Researcher: The target is a GNAT family N-acetyltransferase from an unclassified Boseongicola: MHSSRPVSFAGADRLIVPWVAQRIGMAPEDFRECTAMGVRMGDELLCGVVFNEFRPARFGSSMQATIVQERPGWATRTTLRDMFRYPFEQMGVVRLWVSTSRRNRRARRLAERLGFRLEGVARRAWDGQTDAHILSMFPEECRWTDRGRGQENGKEVRAEAA

The starting nanobody, numbered sequentially along its chain, is: QVQLVETGGGLVQPGGSLRLSCAASGFTFSSSIMGWARQVPGKGLEWVSYIDSDGLKLYQDSVKGRFTISRDNAKSTVYLQMNSLKPEDTAVYYCATIEYGPGGEPSDFSWGQGTQVTVSS

A model of the two together, with the target as the first chain:
């Protein structure tokens, strides 16, 4: 099979979840209730993402993502839009967050390039010994979905009474 | 009744190659997820590679670049080409398929009898 561009997909959680888990040193069952998406080029997986820790609340819900990049080139406008539409549009969360070992500069840089901002440090939270960096993103900050893009592109500054 | 029969194991020197085959029957092969797992001596069962019905291939990190999974739907057969074999690849290799229940949830894994691969000088 020949494909010249990356394509996002869903419905393969039984494959993606164990793959992501193995890459980060985690047991697949530790994600518990989760949903996965992938980005492929032909028969090769370029990136996998697991969404879990959905926390519904009266004032807004949140969700965790775990993103594993197998190789660069997966992140296009279309694949990122599809990836972020799930939490922000389909699930309607007000906060999406990611966690990485404080020692993993590459993962933190990827998260920042995607639009996540450092929120804090969770002491010992990575593996019981290592601190985790927590980065988060709100739907209005996400430049990959129409909501974020529409707010950013059409905004006009006016001197008006509040 | 699902049947999975592995062949192609054997003894090989480090750096060598083997090709495993798994003949499948008793289910709709072309729409199934097929894969390989292995039982390493002194360790539990671990997945090695999976291939879905659309041809998406996934590999355990330790075998990526050395192993290639493939399928032939006309022959209801899945293959594992194993190159650059290392002593740590020594294991019983099992063919597996995932079966889905009426609601689309996985119901069971079905496994073959296994084939021994030994990598030793």

Modeller: All structures and outcomes here are computed predictions, judged at the interface rather than measured.

Researcher: What do the binder mutations Y50H and Y59P do in CDR2?

Modeller: The candidate comes out far behind the start in the prediction. Y50 originally rests against target L15, and Y59 makes a backbone hydrogen bond to target R23. The variant cannot be placed reliably. Histidine's polarity or proline's backbone constraint could be responsible.

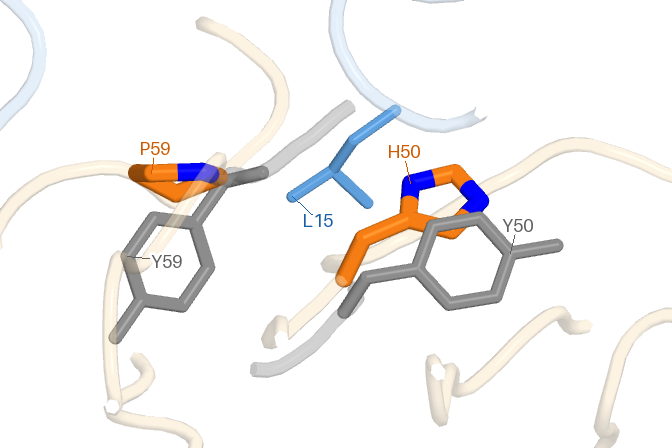
Y50H and Y59P with target L15, showing old side chains in gray, new ones in orange and target residues in blue. The close-ups each come from a single predicted structure, whose polar contacts are dashed; a bond that most other predictions lack is treated as absent in the text.

Researcher: And I98M with Y100D, in CDR3?

Modeller: This pair is predicted to bind better and becomes the reference, the design that further mutations build on. Methionine keeps isoleucine's contact with target R14. Y100 only grazes that arginine, whereas D100 lies against it and forms a salt bridge. The charge pairing may help, but neither mutation is isolated.

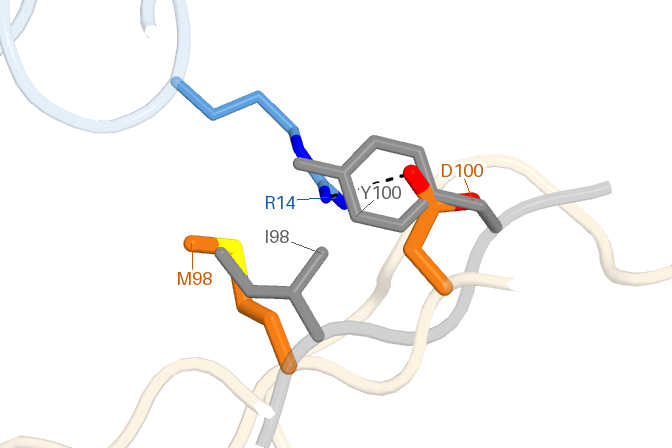
I98M and Y100D beside target R14.

Researcher: How about I33Y in CDR1 with D54E in CDR2?

Modeller: Predicted binding is much worse, with no dependable placement. In the reference, I33 touches target L15 and D54 skims target R40. Tyrosine may be too bulky there, though the longer acid could also matter.

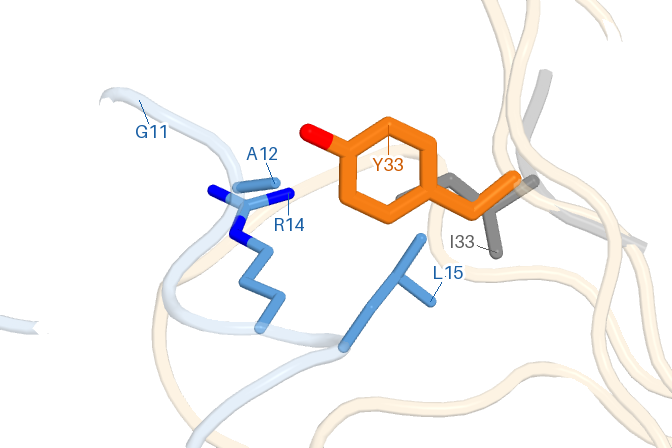
I33Y with target G11, A12, R14 and L15.

Researcher: What if D54E comes with L58S?

Modeller: That falls far behind in the prediction. The binder's L58, in CDR2, nestles against target L15, W19 and L45. Small, polar serine would probably cover this hydrophobic patch poorly, but the new arrangement is uncertain and D54E may contribute.

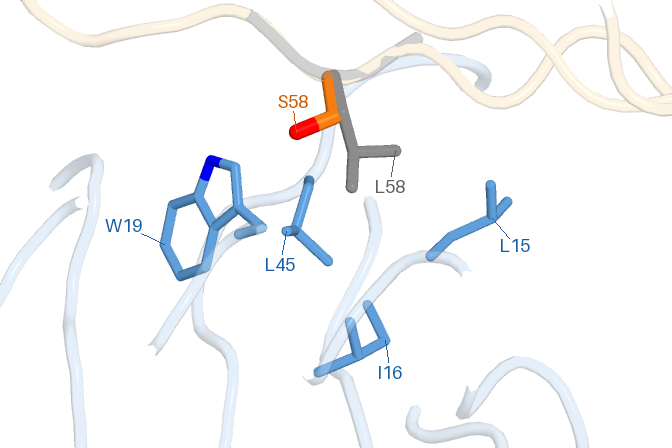
L58S laid onto the reference pose, with target L15, I16, W19 and L45.

Researcher: G55E and Y59I, both in CDR2?

Modeller: They are predicted to bind far worse. G55 sits at the fringe of target R40 and D43, so glutamate might repel D43 or strain the loop. Y59's bond to target R23 involves backbone, which leaves isoleucine's effect unexplained. No trustworthy complex emerges.

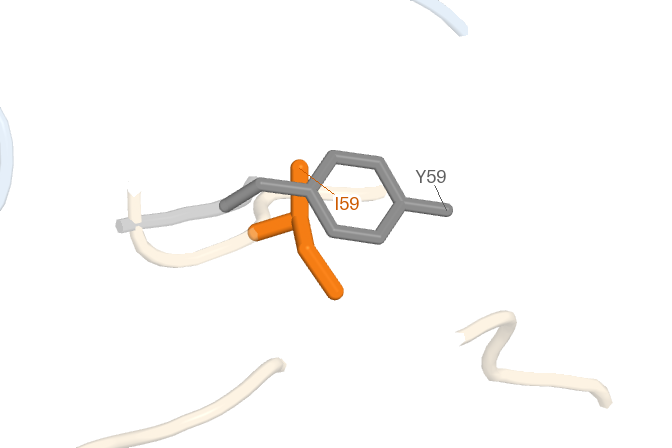
Y59I, with no target residue near enough to draw.

Researcher: What happens with D54V and D100V?

Modeller: The prediction puts them far behind, without a settled binding position. Valine cannot form D100's salt bridge to target R14, and the acid near target R40 goes too. Removing both charges may suit these arginines poorly.

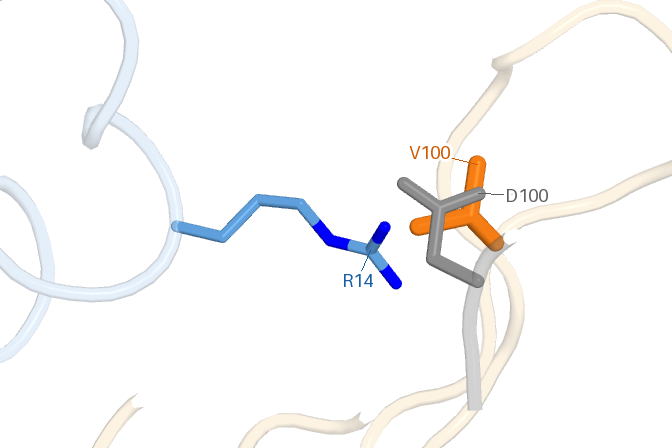
D100V beside target R14.

Researcher: And G55D with Y59H?

Modeller: Modelled binding is much worse, and the geometry is unreliable. Again an acid replaces glycine near target D43, so repulsion is plausible. However, Y59, which bonds to target R23, also changes again, so the causes stay entangled.

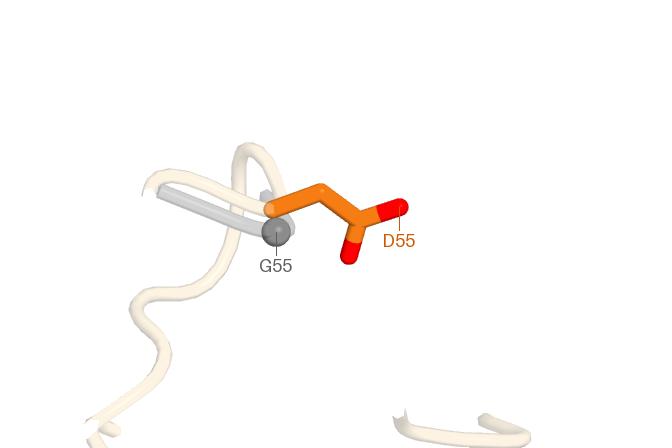
G55D, with no target residue within drawing range.

Researcher: What does L58Q do alone?

Modeller: It comes out far behind in the prediction, with no convincing fit. Polar glutamine replaces the leucine that meets target L15, W19 and L45. This single mutation, consistent with the serine candidate, suggests that the patch needs a hydrophobic partner.

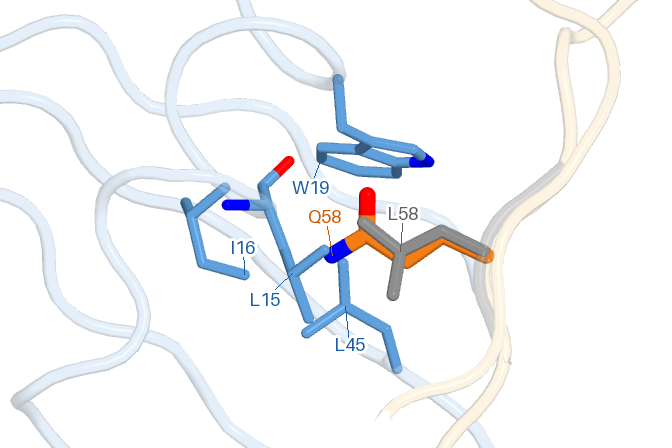
L58Q laid onto the reference pose, with target L15, I16, W19 and L45.

Researcher: How do Y50F and D100R fare?

Modeller: They are predicted to bind about as well as the reference, which stays. Phenylalanine keeps the contact with target L15 without tyrosine's hydroxyl. R100 trades the salt bridge for a positive charge near target R14. The contacts don't explain why that is tolerated, although F50 might compensate.

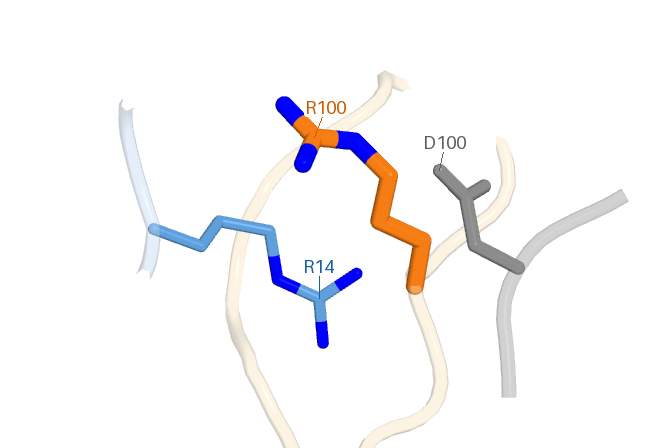
D100R near target R14, with the old binder laid onto the new pose.

Researcher: What about Y50N with Y59F?

Modeller: This candidate trails far behind in the prediction, and its contacts are uncertain. Phenylalanine could in principle keep the backbone bond to target R23, so suspicion falls more on small, polar asparagine replacing the ring against target L15.

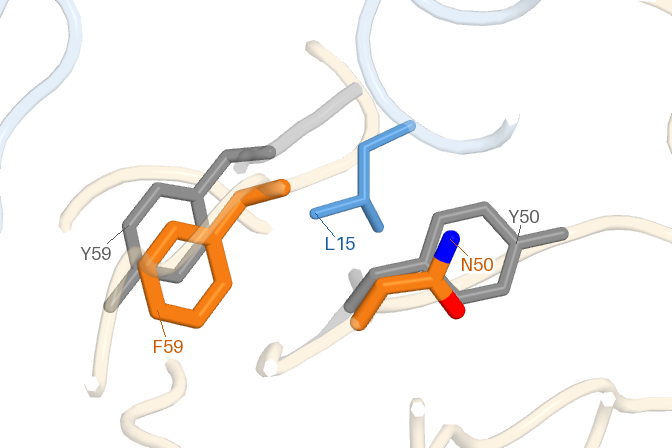
Y50N and Y59F with target L15.

Researcher: And M98V with D100Y?

Modeller: Binding is expected to be much worse, with no reliable placement. Both old residues touch target R14. Valine has less reach than methionine, and tyrosine cannot make the salt bridge. Since the starting design accommodates Y100, valine or the combination may be the difficulty.

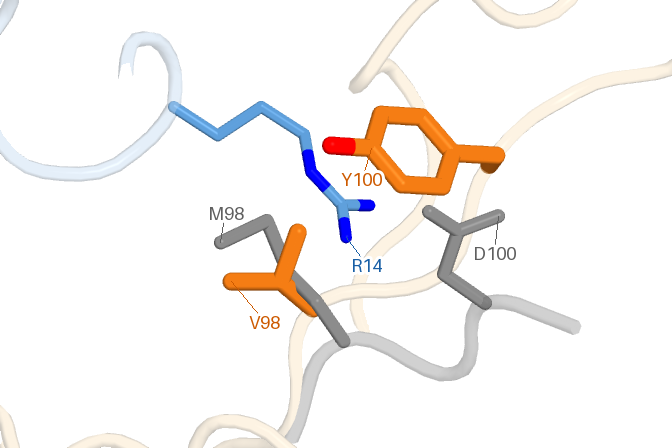
M98V and D100Y laid onto the reference pose, beside target R14.

Researcher: What comes of D52A and G55N in CDR2?

Modeller: They come out far ahead in the prediction and join M98 and D100 in the reference. A52 only brushes target L15, which D52 rests against. N55 lies against target D43 and hydrogen bonds to it, where glycine hardly reaches. The binder's D54 also gains a salt bridge to target R40, while its K57 loses one to target D43. A neutral amide plausibly suits D43 better than the acids do, but A52 may share the credit.

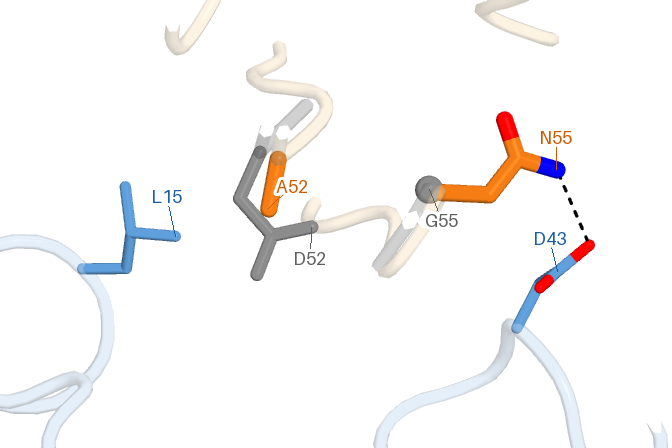
D52A and G55N with target L15 and D43.

Researcher: From there, D54E and N55G?

Modeller: The pair is predicted to bind far worse and finds no dependable position. Glycine removes the side chain bonding to target D43, and glutamate may be too long for D54's bridge to target R40. Every candidate carrying D54E falls behind, though it never appears alone.

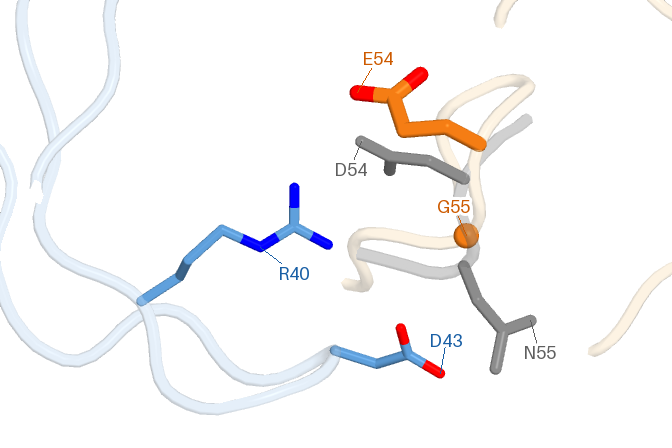
D54E and N55G with target R40 and D43.

Researcher: What does M98Y do?

Modeller: It comes out about level in the prediction, so M98 stays. Tyrosine leans on target R14 as methionine does, while the binder's E99 loses a backbone hydrogen bond to that arginine. The ring seems to fit without adding a net benefit.

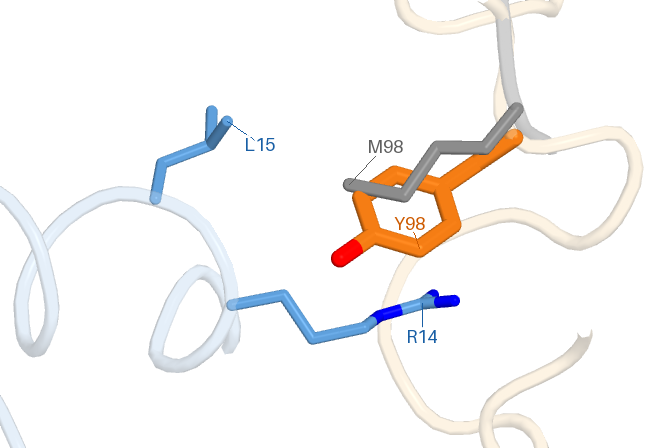
M98Y with target R14 and L15.

Researcher: And Y50L?

Modeller: It is predicted to bind far better and becomes the reference. Tyrosine contacts target L15, whereas leucine reaches both L15 and W19. The binder shifts: its W47 gains a backbone hydrogen bond to target Q22, and its L56 now meets target L15 and D43. It gives up K57's packing against target D43, along with Y59's bond and D61's packing at target R23. Compact, nonpolar leucine apparently fits the hydrophobic patch better than the aromatic or polar alternatives.

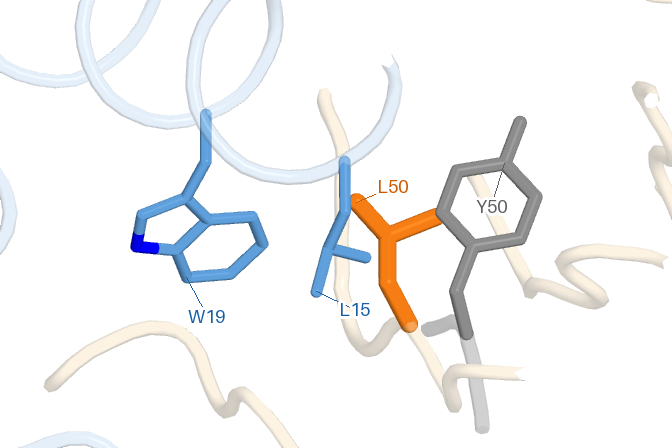
Y50L with target L15 and W19.

Researcher: Which design is best overall?

Modeller: The one carrying Y50L, D52A, G55N, I98M and Y100D, which is predicted to bind far better than the start and has a confidently modelled interface: QVQLVETGGGLVQPGGSLRLSCAASGFTFSSSIMGWARQVPGKGLEWVSLIASDNLKLYQDSVKGRFTISRDNAKSTVYLQMNSLKPEDTAVYYCATMEDGPGGEPSDFSWGQGTQVTVSS

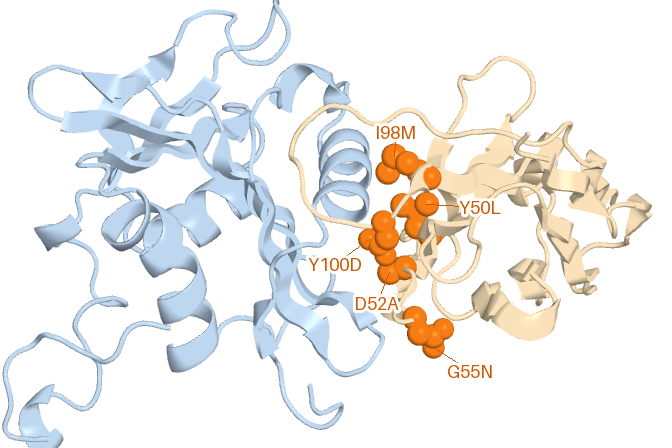
The whole final complex, with the target pale blue, the binder pale orange and side chains that differ from the start as orange spheres.

Researcher: What does this target want from a binder?

Modeller: The predictions favor leucines at binder positions 50 and 58 against the hydrophobic patch of target L15, W19 and L45, flanked by the binder's I33, W47 and L56. At the polar edge, they favor N55 facing target D43 and D54 facing target R40, alongside a small A52. Near target R14, methionine or tyrosine serves at binder position 98, and aspartate suits 100, although an acid there does not appear essential.

They argue most directly against a polar residue at binder position 58. More tentatively, because these mutations come in pairs, they disfavor polar residues at 50, acids at 55, extra bulk at 33, valine at 98, and replacing D54 or Y59.